# Minibinder variants against a Brevundimonas DUF3617 family protein

The binder covers an exposed strand edge and a neighbouring hydrophobic surface, bordered by loops, on a DUF3617 family protein from Brevundimonas. All structures and binding effects described here are predicted by computation, and none is measured in the laboratory.

Target sequence: MAKRRAFLAGGLAACALCGTALAQAAPPITGGEVAGDWMLKITPAERQDLNISFKSKSGNQLDFPLTVTPQPRGRLSCVLDGDPADCRIRDGKLVVVMASGGVRMTFTLTGRSRGGFQGDASLRVRLLPIGGHIGAVTMARRS

Starting binder: MKKITRVRISHRRLSDDYIEFSFLFLFPGGSQLTPSFFIPVTSVTDYSPEEQKELADMIDKSQ

Here is the predicted structure of the unmutated complex.
């Protein structure tokens, strides 16, 4: 009984559990991976300090076509819902910005999913102490 | 960039302590985003005179 070191193999499985699922950082998102034609879908966040409503043909969500074209020196050229948008890879995340006057929406794609990416939408309004997370974003290929 | 075709800002006092700010963002395809935020009154009243004027101008231009 005291010499059942065979259960140390179970300890290796526990170490594998510790190292595999929870500690592993996702690979950085690259400009090449994000190239092409996509659909961003934004669904509202649940927050106590914020009432969020989207209205579109798809109901309580937004659907924005996104086209990403790689450019020299690692830059990206983006068209979001038919208009040019600022986009870049920053810290291994795709960041897409939509701005009008004192209002800025930022879509930050940080995670991978089957066939695409996922992340968050945030809002900032100049001169107001409001903003932050307003929705969840998915980015999927348009056929 | 003219991604958002209209930004409308409105506000109302909810209580002695809070203001509700409401927004309408209209997109070219007809989709809308209408967030409402609750902020402390002190978050606005502590602004400098220049900041208060800038905020008032932003709200007025949105009408």
């Amino acid at each position: 009984m005291a010499k059942r070191r065979a259960f140390l193999a179970g300890g290796l499985a526990a170490c594998a559990l510790c190292g595999t699922a929870l500690a592993q950082a996702a690979p950085p998102i690259t400009g090449g991976e994000v190239a092409g034609d996509w659909m961003l879908k934004i669904t509202p966040a649940e927050r106590q300090d914020l009432n969020i409503s989207f209205k579109s043909k798809s109901g309580n969500q937004l659907d924005f076509p996104l086209t990403v074209t790689p450019q020299p020196r690692g830059r990206l050229s983006c068209v979001l819902d038919g208009d040019p948008a600022d986009c870049r890879i920053r810290d291994g995340k795709l960041v897409v910005v939509m701005a009008s006057g004192g209002v800025r929406m930022t879509f930050t794609l940080t995670g991978r999913s089957r066939g695409g990416f996922q992340g968050d939408a945030s809002l900032r309004v100049r001169l107001l102490p409001i903003g932050g997370h307003i929705g969840a974003v998915t980015m999927a290929r348009r056929s | 960039m003219k991604k958002i075709t209209r930004v409308r800002i409105s506000h109302r006092r909810l209580s002695d302590d809070y203001i509700e700010f409401s927004f309408l963002f209209l997109f070219p395809g007809g989709s809308q985003l209408t967030p409402s935020f609750f902020i402390p009154v002190t978050s606005v009243t502590d602004y400098s005179p220049e900041e208060q004027k800038e905020l008032a101008d932003m709200i007025d231009k949105s009408q």

In the starting model, the binder's third strand pairs with the target backbone between Asp49 and Lys55. Phenylalanines on its second strand cover the hydrophobic surface, and its second helix meets the target loop around Leu127. Each round makes one change to the template, meaning the best design so far, and is compared with it.

## Round 1: Lys3Arg

Binder Lys3, in the N-terminal loop, only grazes target Asp83. The predicted effect of arginine here is neutral, and the template keeps lysine. Arg3 lies against target Asp83 and Met98 and hydrogen-bonds to the Pro84 backbone, while binder Phe38 loses its packing against target Asp49. These differences may offset each other.

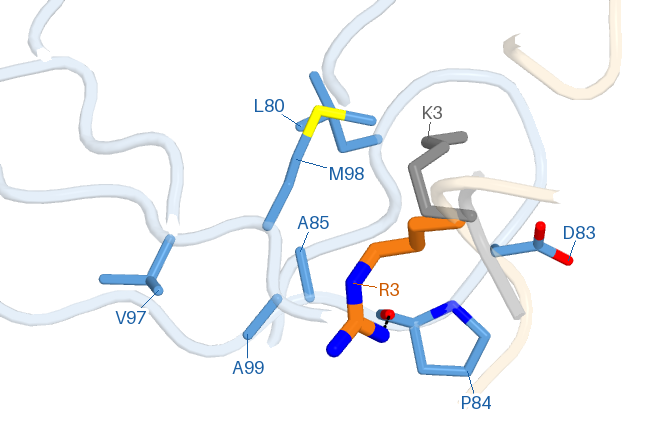
Lys3Arg near target Asp83, Pro84 and Met98, with the old side chain gray, the new one orange and target residues blue. Dashes in these pictures mark polar contacts in a single prediction; the description keeps to bonds found in a majority of the models.

## Round 2: Phe37Tyr

On the binder's third strand, Phe37 sits against target Leu50, Leu123 and Ile130. Tyrosine is neither favored nor disfavored by the calculation, so Phe37 stays. The new ring keeps the same partners, which suggests that this site accommodates a hydroxyl group without profiting from it.

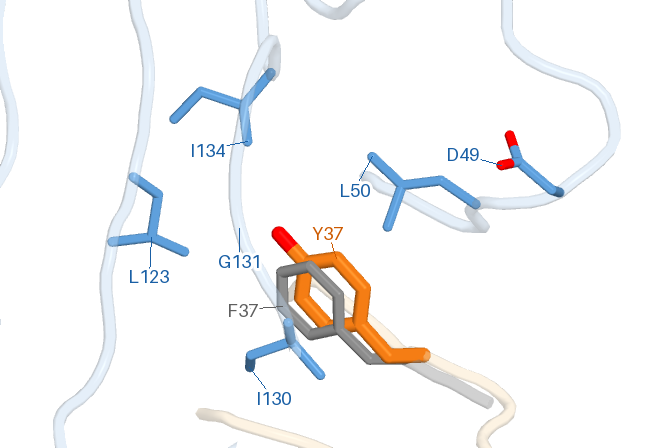
Phe37Tyr among target Leu50, Leu123 and Ile130.

## Round 3: Phe23Trp

Phe23, on the binder's second strand, contacts target Val125, Leu128 and Ile130. Enlarging it to tryptophan has a neutral predicted effect and is not carried forward. Trp23 keeps Val125 and Ile130 but gives up Leu128, and nearby binder residues both gain and lose contacts. The larger ring seems to redistribute the packing without improving it.

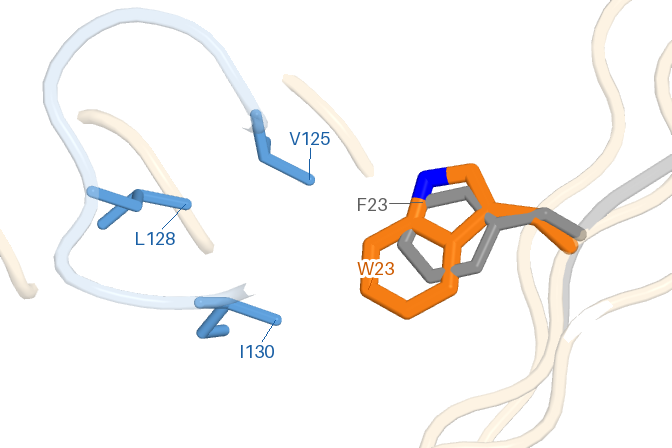
Phe23Trp beside target Val125, Leu128 and Ile130.

## Round 4: Leu55Tyr

Leu55, in the binder's second helix, rests on target Leu127 and Leu128. The change to tyrosine is disfavored by the calculation. The variant cannot be placed reliably on the target, so its contacts are unknown. A long, rigid side chain with a polar tip may fit poorly where leucine meets leucine.

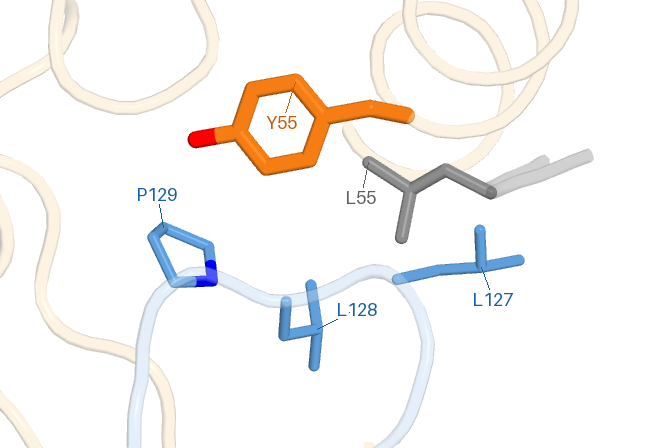
Leu55Tyr with target Leu127, Leu128 and Pro129.

## Round 5: Phe25Asn

Binder Phe25 reaches from the second strand to target Val103 and Leu123. With asparagine in its place, the predicted effect is negative, and no dependable model of the complex emerges. A small polar amide probably cannot replace the ring's coverage of these nonpolar side chains, which offer it no hydrogen-bond partner.

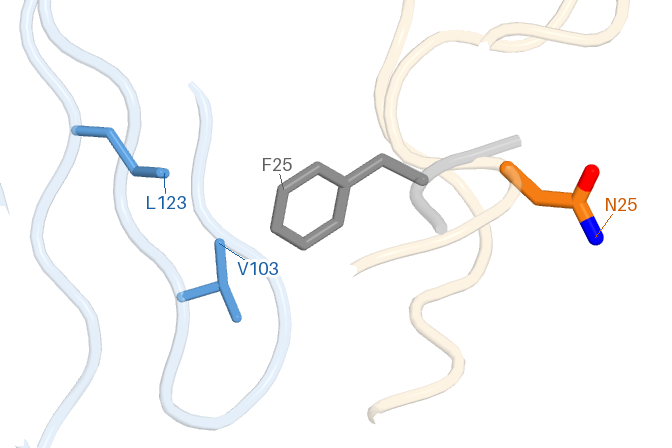
Phe25Asn, laid onto the earlier design's pose, with target Val103 and Leu123.

## Round 6: Met1Phe

The binder's Met1 lightly brushes target Pro84, Ala85, Val97 and Ala99. The calculation has no preference between it and phenylalanine, leaving the template as it is. Phe1 settles against Ala99, but a small contact at a presumably mobile chain end may be worth little.

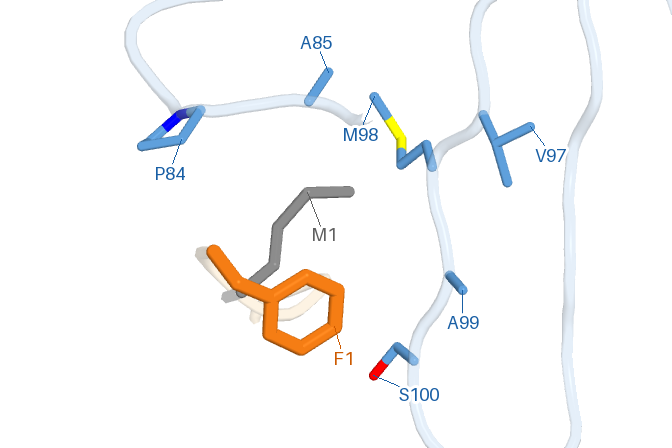
Met1Phe near target Pro84, Val97 and Ala99.

## Round 7: Phe37Leu

This change puts leucine where binder Phe37 meets target Leu50, Leu123 and Ile130. The calculation disfavors it, and the binder's position becomes uncertain. Since tyrosine is tolerated here, the likely requirement is the size and flat face of an aromatic ring, beyond hydrophobic character alone.

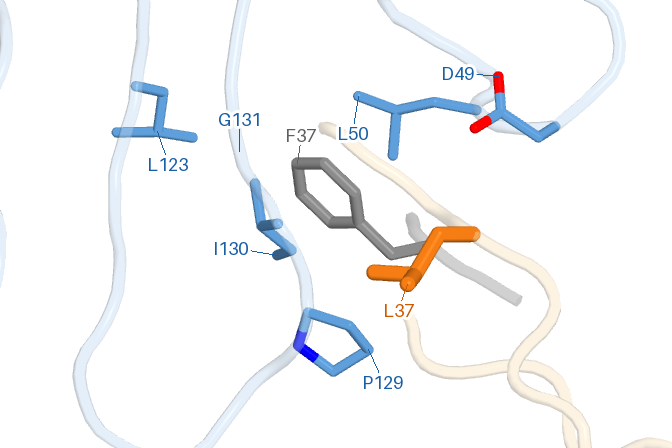
Phe37Leu among target Leu50, Leu123 and Ile130.

## Round 8: Ile4Lys

Ile4, in the binder's N-terminal loop, lies against target Ser100. Lysine is strongly favored by the calculation, and this variant becomes the template.

Lys4 itself makes only glancing contact with target Asp83, but the binder shifts. Binder Thr5 now hydrogen-bonds to Asp83 through both backbone and side chain, and binder Val7 takes up the contact with Ser100. Some contacts go, including binder Phe21 with target Leu128 and binder Phe27 with target Leu62. The benefit is probably indirect: lysine is comfortable in water and near an acidic residue, and may let its neighbours settle more favorably.

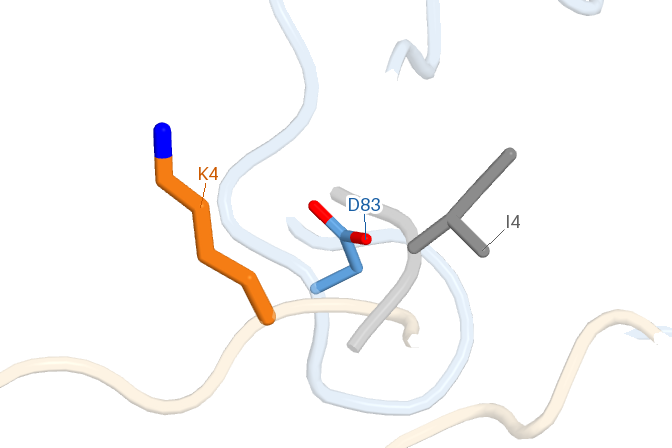
Ile4Lys near target Asp83, with the old binder laid onto the new pose.

## Round 9: Thr5His

In the new template, binder Thr5 is hydrogen-bonded to target Asp83. The predicted effect of histidine is strongly negative. His5 lies instead along target Met98, Ala99 and Ser100. Binder Val7 loses Ser100, and binder Phe27 loses target Leu80 and Asp81. Threonine's short hydroxyl-bearing side chain seems suited to the aspartate in a way that the bulkier ring is not.

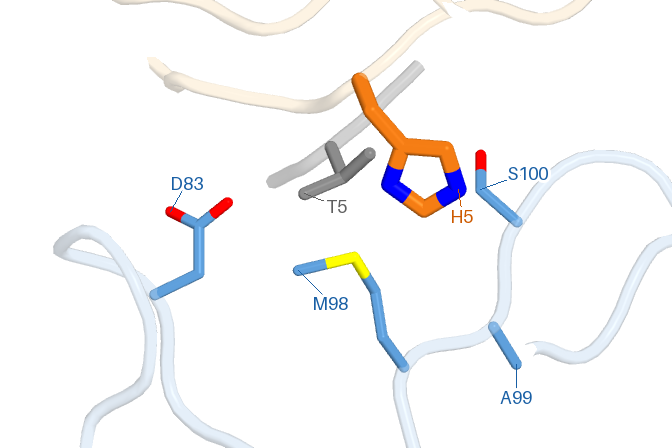
Thr5His with target Asp83, Met98, Ala99 and Ser100.

## Round 10: Lys4Leu

Binder Lys4, just within reach of target Asp83, is replaced by leucine. The change is disfavored by the calculation, so lysine remains. Leu4 actually engages Asp83 more closely, with packing and a backbone hydrogen bond, but binder Phe23 loses target Leu123 and binder Phe27 loses target Leu80. Both isoleucine and leucine rank below lysine, perhaps because a nonpolar side chain here seeks burial at the expense of packing elsewhere.

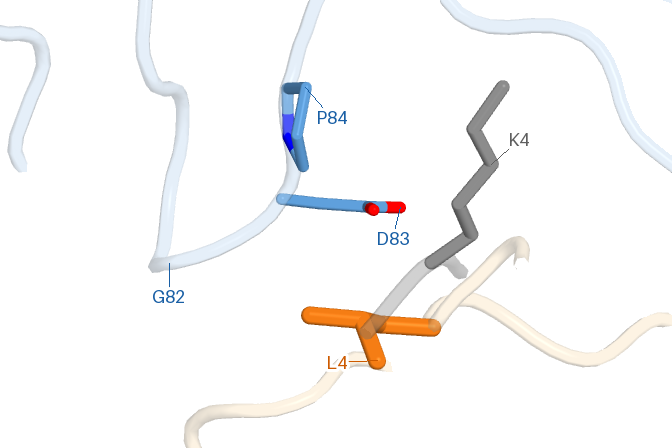
Lys4Leu beside target Gly82, Asp83 and Pro84.

## Round 11: Phe27Tyr

Phe27, on the binder's second strand, nestles among target Phe64, Leu80, Asp81 and Met98. Adding a hydroxyl to make tyrosine is strongly disfavored by the calculation. Tyr27 keeps Phe64 and Met98 but trades the other two for target Met105. The binder shifts, and its Thr5 loses the hydrogen bonds to target Asp83. This largely nonpolar site apparently has no good place for the hydroxyl, unlike the site around binder position 37.

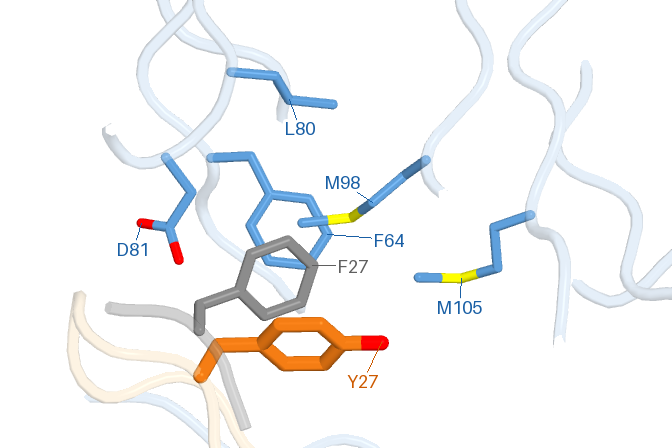
Phe27Tyr among target Phe64, Leu80, Asp81, Met98 and Met105.

## Round 12: Glu51Trp

Glu51, in the binder's second helix, leans on target Leu128. Substituting tryptophan has a large negative predicted effect. Trp51 still touches Leu128, but on the binder's first strand Val7 loses target Ser100 and Val103, and Ile9 also loses Val103. The local contact does not explain the result, although the bulky ring may disturb how the whole binder sits.

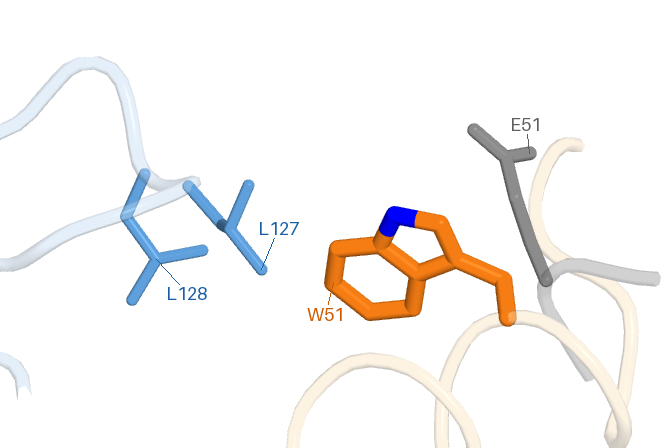
Glu51Trp near target Leu127 and Leu128, with the old binder laid onto the new pose.

## Round 13: Tyr47Leu

Binder Tyr47 sits in a loop against target Leu128 and Pro129. For leucine the predicted effect is neutral, and the template retains tyrosine. Leu47 only skims target Leu127, while other contacts rearrange, with binder Phe21 regaining Leu128. The tyrosine's packing therefore seems dispensable, or readily made up elsewhere.

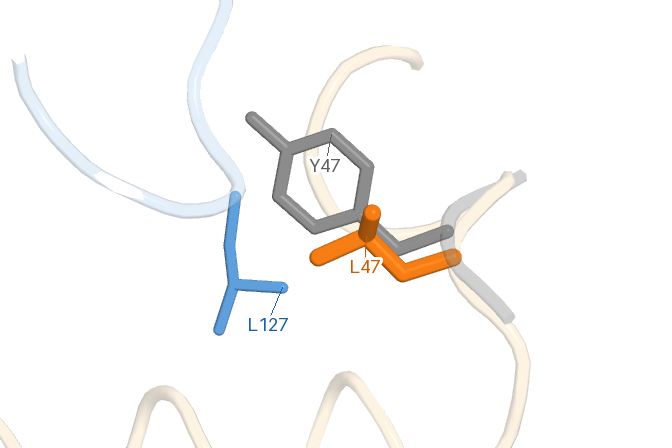
Tyr47Leu near target Leu127, with the old binder laid onto the new pose.

## Round 14: Gly29Asn

Gly29, in the turn between the binder's second and third strands, shares a backbone hydrogen bond with target Asp81. The calculation strongly disfavors asparagine here. Asn29 hydrogen-bonds to Asp81 and to the backbone of target Asp63, but binder Thr5 and Val7 lose their respective links to target Asp83 and Ser100. Glycine probably allows a close approach or a turn shape that an added side chain upsets.

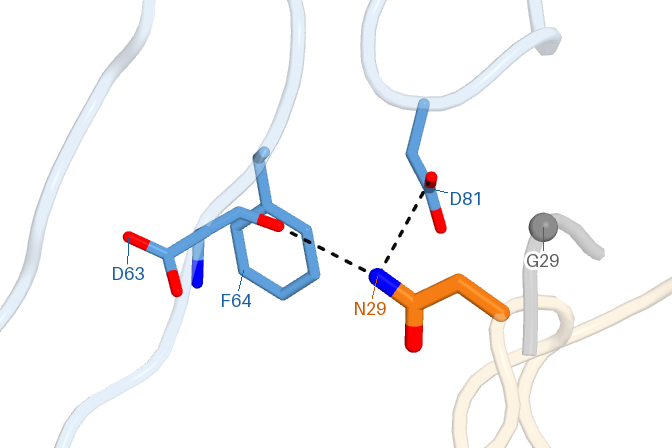
Gly29Asn with target Asp63, Phe64 and Asp81.

## Round 15: Ser36Trp

Binder Ser36, on the third strand, pairs backbone to backbone with target Asn51. When it becomes tryptophan, the predicted effect is strongly negative. The modelled placement is too uncertain to show why. Although a backbone bond needs no particular side chain, so large a ring may crowd the paired strands.

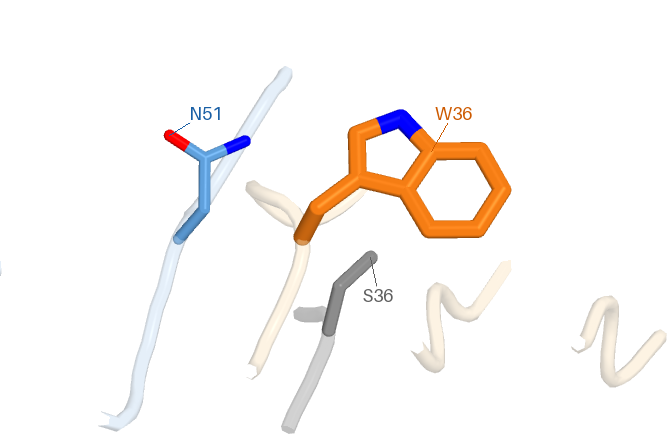
Ser36Trp, laid onto the earlier design's pose, beside target Asn51.

## Round 16: Thr34Glu

On the same strand, binder Thr34 forms a backbone hydrogen bond with target Ser53. Glutamate is favored by the calculation and enters the template. Glu34 preserves that bond and also rests against Ser53. Elsewhere, binder Leu33 gains target Leu62, and binder Met58 gains target Gly102. No salt bridge appears for the glutamate, so the benefit may come from a closer fit rather than from charge pairing.

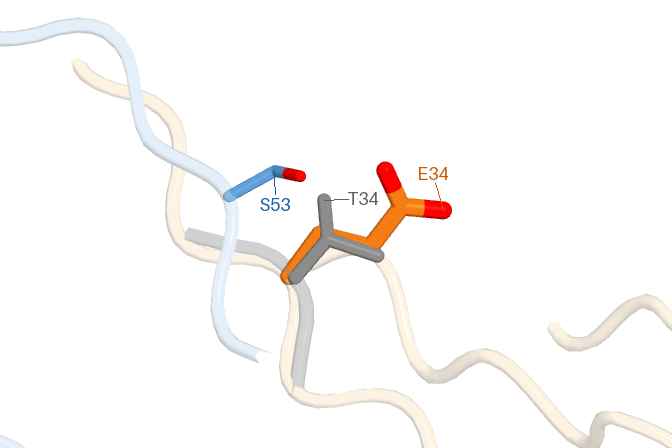
Thr34Glu beside target Ser53.

## Round 17: Phe38Ile

Binder Phe38 pairs with the backbone of target Asp49 and lies over Asp49 and Asn51. Isoleucine is neither favored nor disfavored, and is not adopted. Ile38 keeps both interactions with Asp49 while losing Asn51. Backbone pairing probably matters more here than the ring, and branched isoleucine suits a strand well.

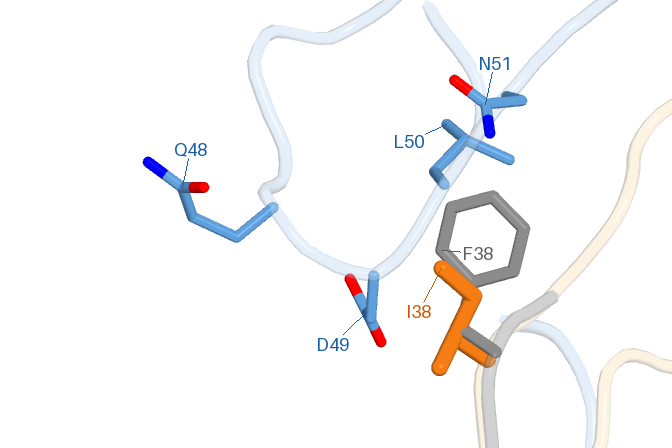
Phe38Ile along target Gln48, Asp49, Leu50 and Asn51.

## Round 18: Pro35Val

Pro35, within the binder's third strand, has only faint contact with target Leu50, Asn51, Ile52, Met105 and Leu123. Valine has a negative predicted effect, so proline stays. Val35 fits against target Ile52, Leu123 and Ile134, but binder Phe23 loses Leu123 and binder Gly29 loses a hydrogen bond to target Lys57. Filling this space may displace other contacts, or proline may give the strand a useful bend.

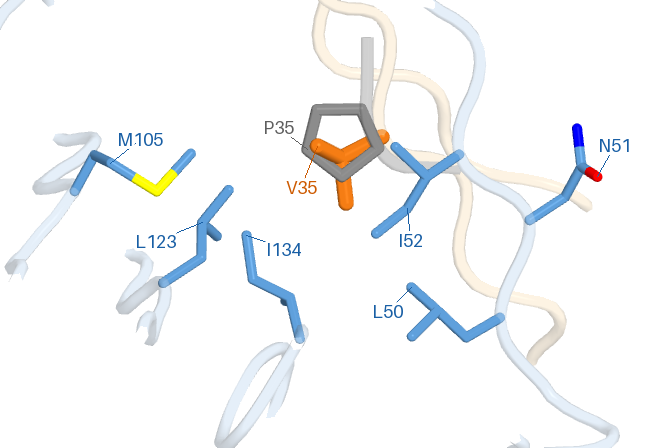
Pro35Val among target Ile52, Leu123 and Ile134.

## Ile4Lys + Thr34Glu

The best design of the series carries Ile4Lys + Thr34Glu. It is strongly favored by the calculation over the starting binder, and its interface is predicted with confidence.

Final binder: MKKKTRVRISHRRLSDDYIEFSFLFLFPGGSQLEPSFFIPVTSVTDYSPEEQKELADMIDKSQ

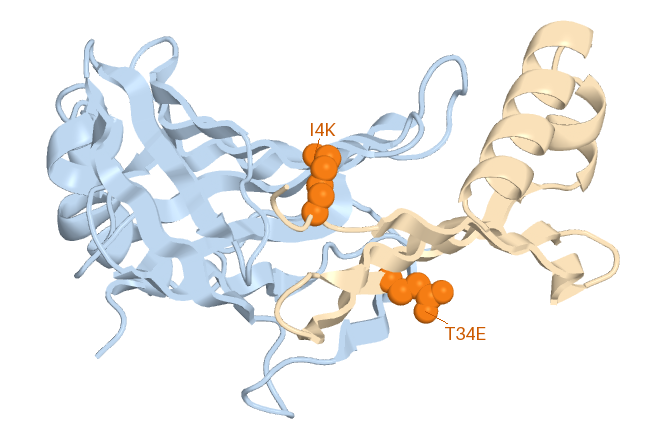
The whole final complex, with the target pale blue, the binder pale orange and the side chains from Ile4Lys + Thr34Glu as orange spheres.

## What the predictions favor against this target

The predictions favor a binder that pairs with the target's strand edge and covers the adjacent hydrophobic surface with aromatic rings. Binder positions 32, 34, 36 and 38 supply backbone bonds to target Lys55, Ser53, Asn51 and Asp49. Along this binder strand, glutamate is preferred to threonine at 34, proline to valine at 35, and serine to tryptophan at 36. Position 38 accepts phenylalanine or isoleucine.

Binder Phe23, Phe25, Phe27 and Phe37 carry the hydrophobic core of the modelled interface. Position 23 tolerates tryptophan and 37 tolerates tyrosine, while 25 and 27 are best left as phenylalanine. Near target Asp81 and Asp83, the preferred binder has lysine at 4, a hydrogen-bonding threonine at 5 and glycine at 29. Binder positions 1, 3 and 47 are indifferent to the replacements tried.

The changes to avoid in the binder are an aliphatic residue at 4, a small polar one at 25, a hydroxyl at 27, loss of the ring at 37, added bulk at 5, 29 or 36, and large aromatics at helix positions 51 and 55. Several disfavored variants gain local contacts while losing others, so a new contact is best judged by what happens across the whole interface.